Designing a helical minibinder against a DUF1579 protein

A leucine sits on a loop of the target, just after a tyrosine, a glycine and an alanine and just before a glutamate. The target is a DUF1579 domain-containing protein from Streptosporangiaceae, and the sequence shown may be one domain of it. The binder has 82 residues in three helices. All structures here are computer models, and all binding outcomes are predicted from them, not measured.

Target: MDHSDLVGVWDSVPYDYGALETCWLAFLQDGRGWAAWANLAGGIEVSRFRWCCPAANVLELRYEWHASGDWRQTGSSLAFTTITGEQWDSEVVRTGFAIEPDEAVMAQTPFTALHLEPDSLLCQDYACVRREVSIDDDPAQSISPWPSSEL

Starting binder: KTKEEKYEERQQALYEESDPKMQAKIEEHKRISEAHKARERELIAASEAAGLSEAERKRLLRQQKREAAIELNNNVHELQRQ

In silico complex, binder last:
């Protein structure tokens, strides 16, 4: 399985319907990505990472930066309004993954699912929201832009 | 800390930092969730007592979970992004 199948936005909602919090992942074609979490009361966290697949069905995340703060709904998405905490990081996480068709109670039609190993991330099961994704989908981009270059 | 302990800490902090309106919403969500869990346990027990097949039990549990998801989602739709 090549890493292009990971590119896109993935959301835990079909698997955690009705929870007081939700998670989502984004993977950019250029090797950047983020994991995000938000709750009902306006808390939000984002973790920015670089990613690759060092082997078939293995995902590697190299974390760079974490932020916590408050969100506001902008149209159909969530974005930080305030960053109340941030931390730089260099932790590396590796997890097995599988991409396959699935169904869930809240989904009207089958969808493409991403499954990670237990305890790899806060959430392990996600549905593909879309394959189109850009840095502007990062919840923190507008108030703390991700530096554009640096390899 | 375990994943469950971290989750409980986050939920307690959420509750303590919330204003009374949000606290009431969190409490209502909890009440709805516990009622659905109780209903699910009753469904499992009844289906076993009736001798339903595994396929029939799964179908009934799926329907119950769908009803629960709809009610819970109505209570917290701000976190829904689909």
């Amino acid at each position: 399985m090549d890493h292009s199948d990971l590119v896109g936005v993935w959301d835990s909602v079909p698997y955690d319907y009705g929870a007081l919090e939700t998670c989502w992942l984004a993977f950019l074609q250029d090797g950047r990505g983020w994991a995000a979490w938000a709750n009902l009361a306006g808390g939000i966290e984002v973790s920015r990472f670089r990613w690759c697949c060092p082997a078939a069905n293995v995902l590697e995340l190299r974390y760079e930066w974490h932020a916590s703060g408050d969100w506001r709904q902008t149209g159909s998405s969530l974005a930080f309004t305030t960053i109340t905490g941030e931390q730089w990081d260099s932790e590396v996480v590796r997890t097995g993954f599988a991409i396959e068709p699935d169904e869930a109670v809240m989904a009207q039609t089958p969808f493409t699912a991403l499954h990670l190993e237990p305890d790899s991330l806060l959430c392990q099961d996600y549905a593909c929201v879309r394959r189109e994704v850009s840095i502007d989908d990062d919840p923190a981009q507008s108030i703390s832009p991700w530096p554009s270059s640096e390899l | 800390k375990t994943k469950e302990e971290k989750y409980e800490e986050r939920q307690q902090a959420l509750y303590e930092e919330s204003d009374p309106k949000m606290q009431a919403k969190i409490e209502e969500h909890k009440r709805i969730s516990e009622a659905h869990k109780a209903r699910e346990r009753e469904l499992i027990a009844a289906s076993e007592a009736a001798g339903l097949s595994e396929a029939e039990r799964k179908r009934l549990l799926r329907q119950q979970k769908r009803e629960a998801a709809i009610e819970l989602n109505n209570n917290v739709h701000e976190l829904q992004r689909q």

Each trial makes changes to the reference, meaning the best design so far, and is compared with it. The first reference is the starting binder, which the model cannot place reliably on the target.

1. Is the predicted effect of Q11M+L72F on affinity enhancing, neutral or detrimental? Detrimental. Binder Gln11 in helix 1 trades its polar amide for a flexible, nonpolar methionine, and Leu72 in helix 3 becomes aromatic. Neither design docks convincingly, so there are no dependable contacts to explain the decline. The starting binder remains the reference.

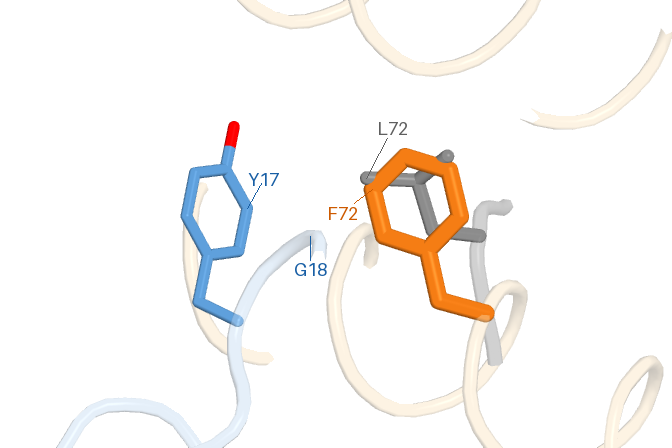
L72F is shown near target Tyr17 and Gly18, with the old side chain in gray, the new one in orange and target residues in blue. Dashes in these pictures mark polar contacts in a single prediction; the description keeps to bonds found in a majority of the models.

2. Is I32M+Q80F likely to harm binding? No, it is likely neutral. Binder Ile32 in helix 2 becomes an unbranched methionine, and Gln80 near the end of helix 3 becomes a hydrophobic phenylalanine. The binder still finds no definite position on the target, and neither change is kept.

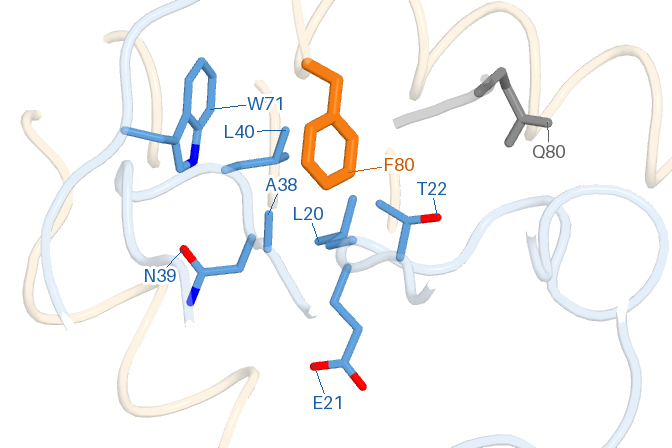
Q80F is shown with target Leu20, Glu21, Thr22 and Leu40, the old binder overlaid on the new pose.

3. Is the A38R+K65E variant predicted to bind more strongly or more weakly than the reference? Neither, it is about on par. The changes add a positive charge to binder helix 2 and reverse one in helix 3. Docking stays uncertain, so this says little about which charges the target prefers. The reference stands.

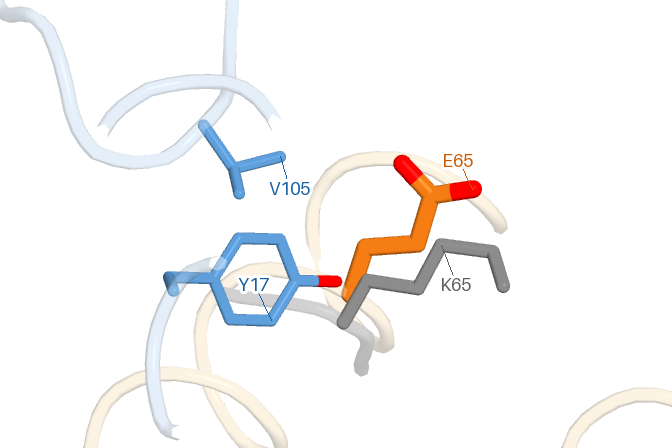
K65E is shown with target Tyr17 and Val105.

4. Would I44E+L72F make the binder better? Probably not; the prediction is worse. An acid replaces hydrophobic Ile44 in binder helix 2, alongside the phenylalanine from trial 1. With no trustworthy interface to inspect, the loss cannot be assigned to either change, and both are dropped.

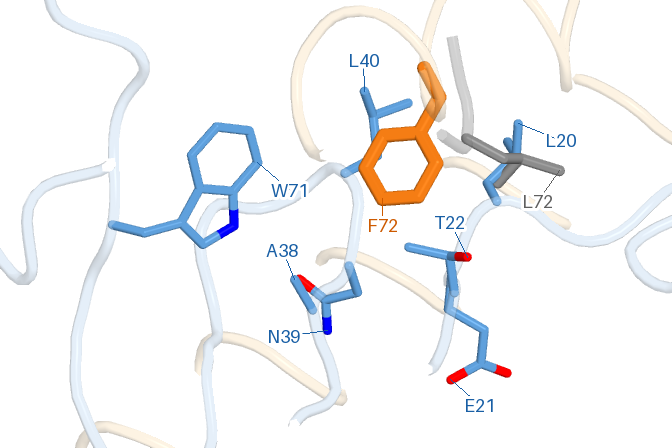
L72F is shown with target Leu20, Glu21, Thr22 and Leu40, the old binder overlaid on the new pose.

5. Should we worry that M22Y+L72V might wreck binding? Yes, binding is predicted to worsen. Binder Met22 in helix 2 becomes a stiffer, bulkier tyrosine, while Leu72 shrinks to valine, which is generally less suited to helices. The binder's placement remains unresolved and offers no explanation. The pair is discarded.

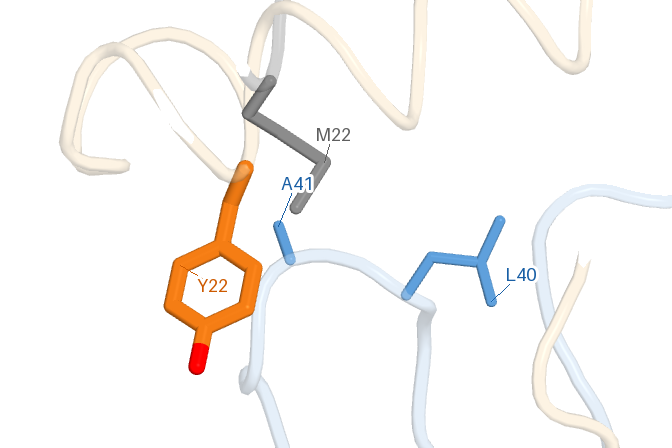
M22Y is shown with target Leu40 and Ala41.

6. How should the predicted effect of Q11F+L79A on affinity be classed? As detrimental. Binder helix 1 gains an aromatic ring at position 11, and helix 3 loses most of the Leu79 side chain. No credible complex emerges to show which matters, so the starting binder stays.

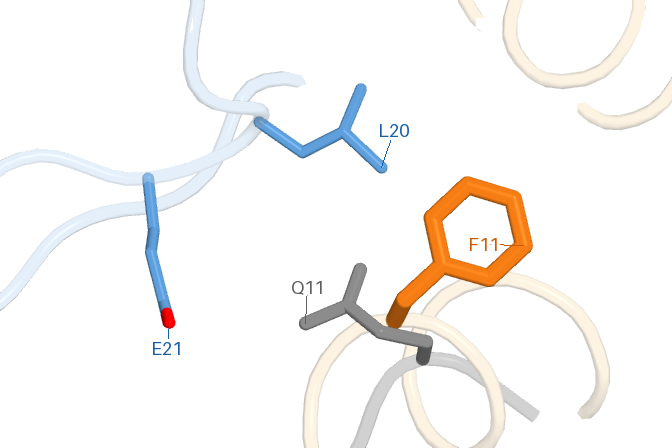
Q11F is shown with target Leu20 and Glu21.

7. Is L14P+L79R likely to be harmful to binding? Yes, likely harmful. Proline lacks the backbone NH that a helix uses for hydrogen bonding, so it may distort binder helix 1, while arginine puts a charge in place of a hydrophobic residue in helix 3. Any such reason is conjecture, since neither design has a reliable binding mode. Neither change is retained.

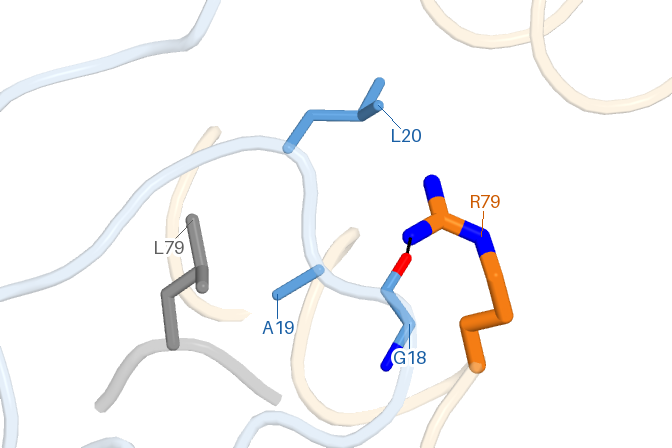
L79R is shown with target Gly18, Ala19 and Leu20, the old binder overlaid on the new pose.

8. Is Q11M+Q80F expected to give a stronger or weaker binder than the reference? Far stronger. The binder now takes a definite position, with Met11 of helix 1 resting against target Leu20, and Phe80 of helix 3 against Leu20 and Leu40. Nonpolar side chains plausibly cover these loop leucines better than glutamines can. Each change appeared earlier with another partner and brought no gain, which suggests that they work together, although neither is tested alone. This variant becomes the reference.

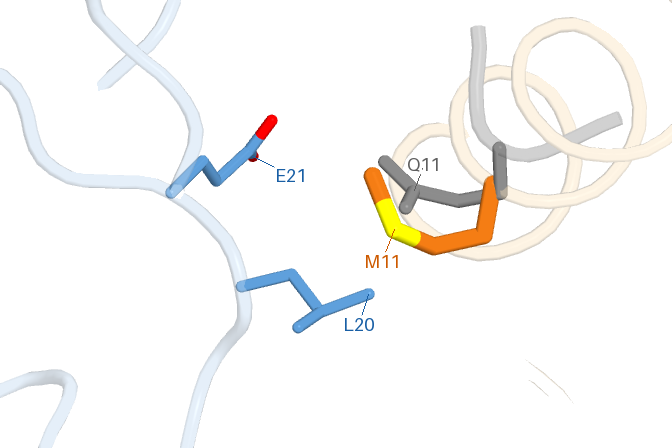
Q11M is shown with target Leu20 and Glu21.

9. Would Q63E+L72F improve the binder? Probably, yes; predicted binding is stronger. Both changes are in helix 3. Binder position 63 has no lasting contact with the target as glutamine or glutamate. Phe72 lies against target Tyr17 and Gly18, as Leu72 did, and a flat ring may fit well over a glycine, whose backbone is unshielded by a side chain. Elsewhere, binder Ile26 now meets target Leu20, Arg66 meets Met106, and Asn73 meets Tyr17.

   L72F was part of the weaker variants in trials 1 and 4, so its value may depend on an already docked binder, and its share cannot be separated from that of Q63E. Both changes join the reference.

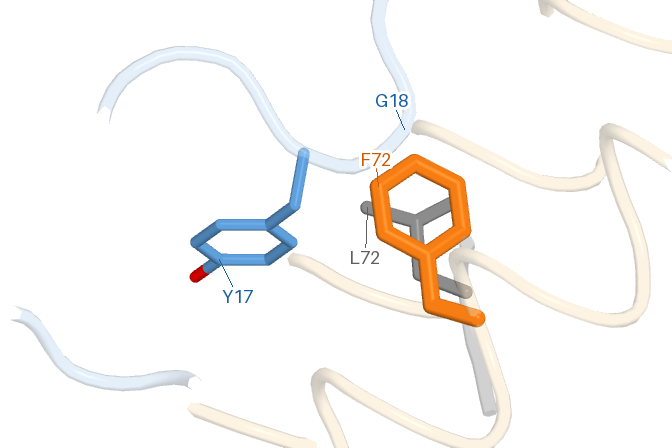
L72F is shown with target Tyr17 and Gly18.

10. Is there reason to fear for binding with F72T+F80I? Yes, it is predicted to be far worse. Two rings in helix 3 give way to smaller, branched side chains, and the binder shifts. Thr72 loses target Tyr17 and only grazes Gly18, while Ile80 leaves Leu20 and Leu40 for target Asp11, Thr22 and Trp24. Binder Arg10 loses target Leu122, and Arg66 loses Val105 and Met106.

    New contacts appear: binder Lys65 with target Val105, Val76 with Ala38, and a hydrogen bond from Asn74 to the Ala19 backbone. They apparently fail to compensate, which suggests that one or both rings help seat the binder. The reference keeps its phenylalanines.

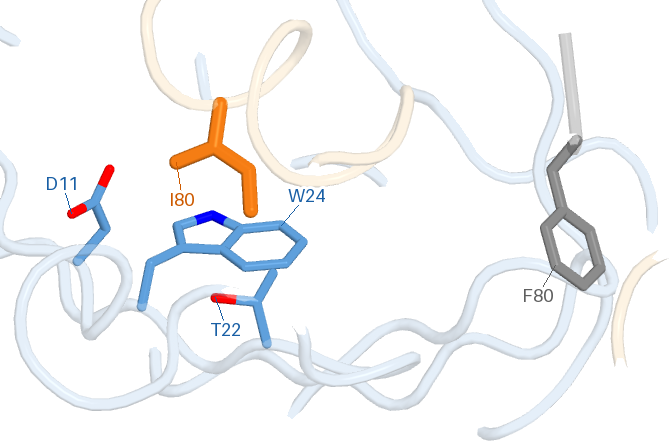
F80I is shown with target Asp11, Thr22 and Trp24, the old binder overlaid on the new pose.

11. Does the model class Y7K+M11Q as enhancing, neutral or detrimental to affinity? Strongly detrimental. In helix 1 of the reference, Tyr7 lies against target Ala19 and Glu21 and hydrogen-bonds to the Leu20 backbone, while Met11 touches Leu20. With lysine and glutamine there, the binder no longer docks dependably. Losing both the ring and the methionine probably leaves this loop poorly covered. Both changes are rejected.

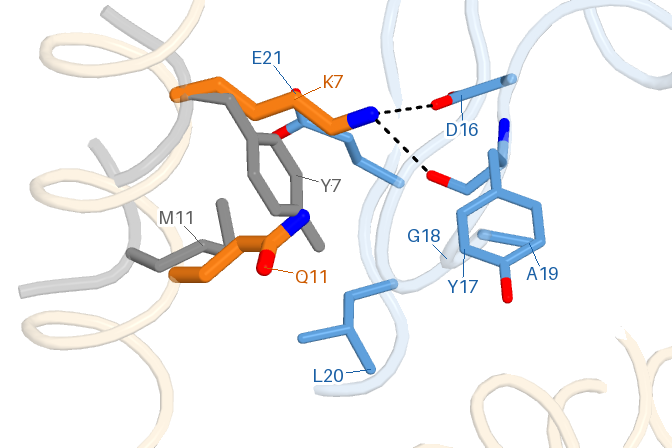
Y7K and M11Q are shown with the target stretch from Asp16 to Glu21.

12. Is E17S+K65E likely to hurt binding? Yes, likely very harmful, and the docking becomes uncertain. The old contacts do not explain this: binder Glu17 in helix 1 has no persistent target partner, and Lys65 in helix 3 merely brushes target Val105. Serine might weaken the helix, or the new glutamate might be repelled by this acidic target. K65E was part of a neutral pair in trial 3, but that reference had no defined interface to lose. The reference is unchanged.

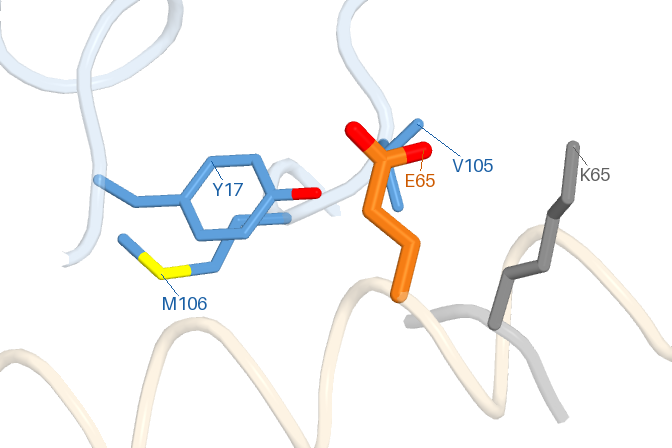
K65E is shown with target Tyr17, Val105 and Met106, the variant overlaid on the reference pose.

13. Should K6R+H29A bind more strongly or more weakly, according to the model? Far more weakly, with no settled binding mode. Binder Lys6 in helix 1 forms a salt bridge with target Asp119, and His29 in helix 2 hydrogen-bonds to the Gly18 backbone and leans on Leu20. Arginine preserves the charge, whereas alanine can neither make that side-chain bond nor reach as far. H29A is therefore the likelier cause, though it is not isolated. Both are set aside.

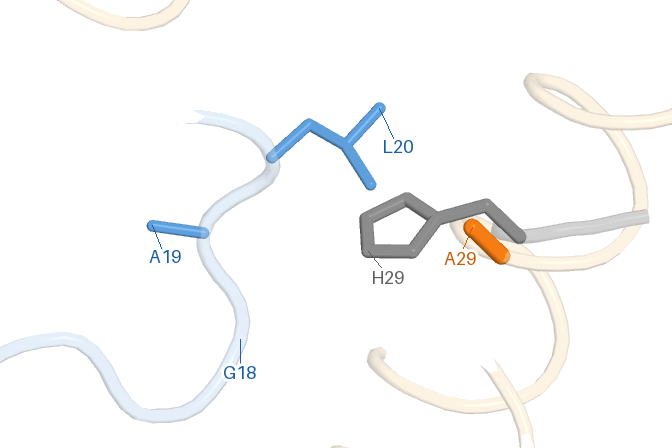
H29A is shown with target Gly18, Ala19 and Leu20.

14. Would R10K+F80Y make a better binder? Probably not; predicted binding is far worse. In helix 1, Lys10 keeps the salt bridge that Arg10 made with target Glu21 and lies against that residue, but loses Leu122. In helix 3, Tyr80 still meets target Leu20 and Leu40. Binder Tyr7 also slips from Glu21, and Ile26 from Leu20. Arginine's broad tip may supply packing that lysine cannot, or the tyrosine hydroxyl may sit badly among leucines. The reference keeps Arg10 and Phe80.

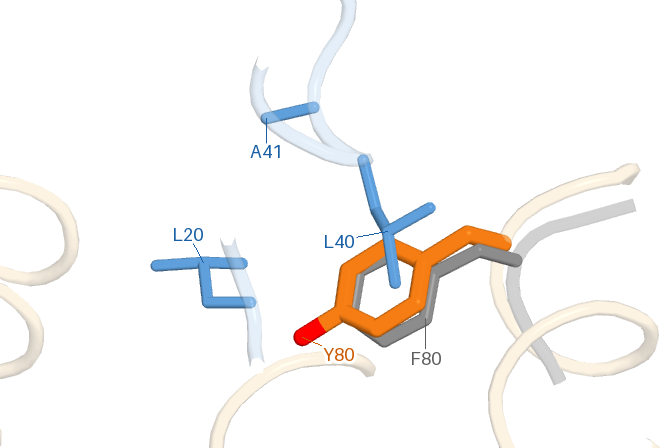
F80Y is shown with target Leu20, Leu40 and Ala41.

15. Should we be concerned about R10Y+A69M? Yes, binding is predicted to worsen sharply, and the binder's position becomes doubtful. Tyrosine cannot reproduce the salt bridge from binder Arg10 to target Glu21. In helix 3, Ala69 sits against target Tyr17 and Met106, and an alanine in contact implies a close approach that methionine may obstruct. Either could account for the loss, and neither is kept.

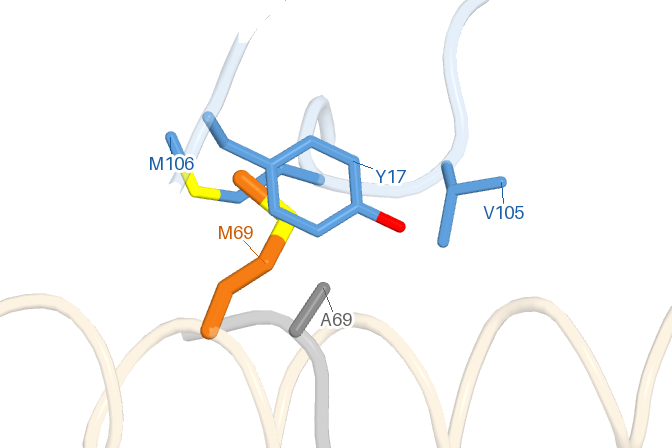
A69M is shown with target Tyr17, Val105 and Met106, the variant overlaid on the reference pose.

16. Is the computed effect of L14F+A69L on affinity enhancing, neutral or detrimental? Strongly detrimental, again without a reliable complex. Binder Leu14 in helix 1 touches target Ala41, and Ala69 fits against Tyr17 and Met106. Both replacements are hydrophobic but larger, so crowding is a reasonable inference. That agrees with trial 15, although position 69 never changes alone. The reference stays.

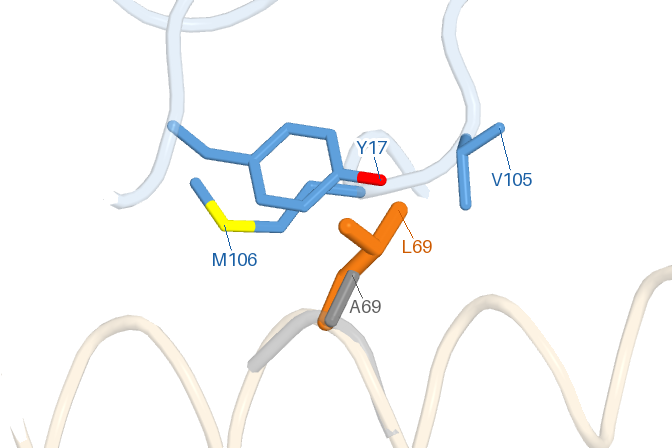
A69L is shown with target Tyr17, Val105 and Met106, the variant overlaid on the reference pose.

The best design is that of trial 9, carrying Q11M+Q63E+L72F+Q80F. It is predicted to bind far better than the start, with a confidently modelled interface.

Final binder: KTKEEKYEERMQALYEESDPKMQAKIEEHKRISEAHKARERELIAASEAAGLSEAERKRLLREQKREAAIEFNNNVHELFRQ

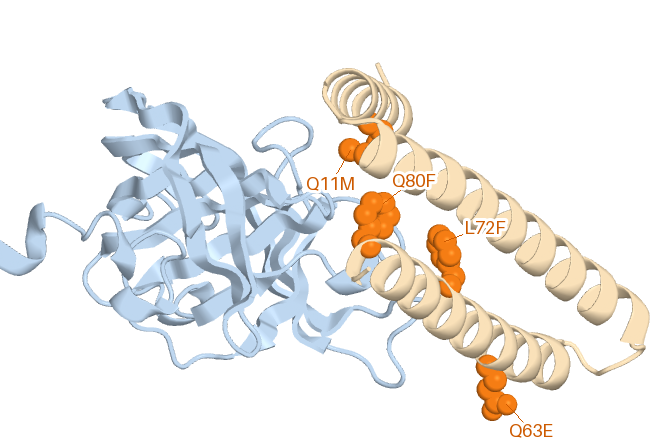
The whole final complex shows the target in pale blue and the binder in pale orange, with side chains that differ from the start as orange spheres.

The predictions favor a binder that surrounds target Leu20 with nonpolar surface, supplied here by Met11, Ile26 and Phe80. Phe80 also reaches target Leu40, and binder Leu14 and Met22 cover Ala41. Along the target loop from Tyr17 to Leu20, they favor a ring at binder position 72, valine at 76, and side chains that hydrogen-bond to the backbone: Tyr7 to Leu20, and His29 and Asn73 to Gly18. Around target Met106, the favored design has a small Ala69 flanked by Arg66 and Ile70. Positive side chains on helix 1 answer the target's acids, pairing Lys3 with Asp125, Lys6 with Asp119, and Arg10 with Glu21.

Because the changes come in pairs, the cautions about single positions are inferences. The predictions argue against added bulk at binder positions 14 and 69, a polar residue at 11, and removing the rings at 7, 29, 72 or 80. Even mild swaps at 10 and 80, or changes at 17 and 65 with little direct contact, can together cost much of the predicted binding.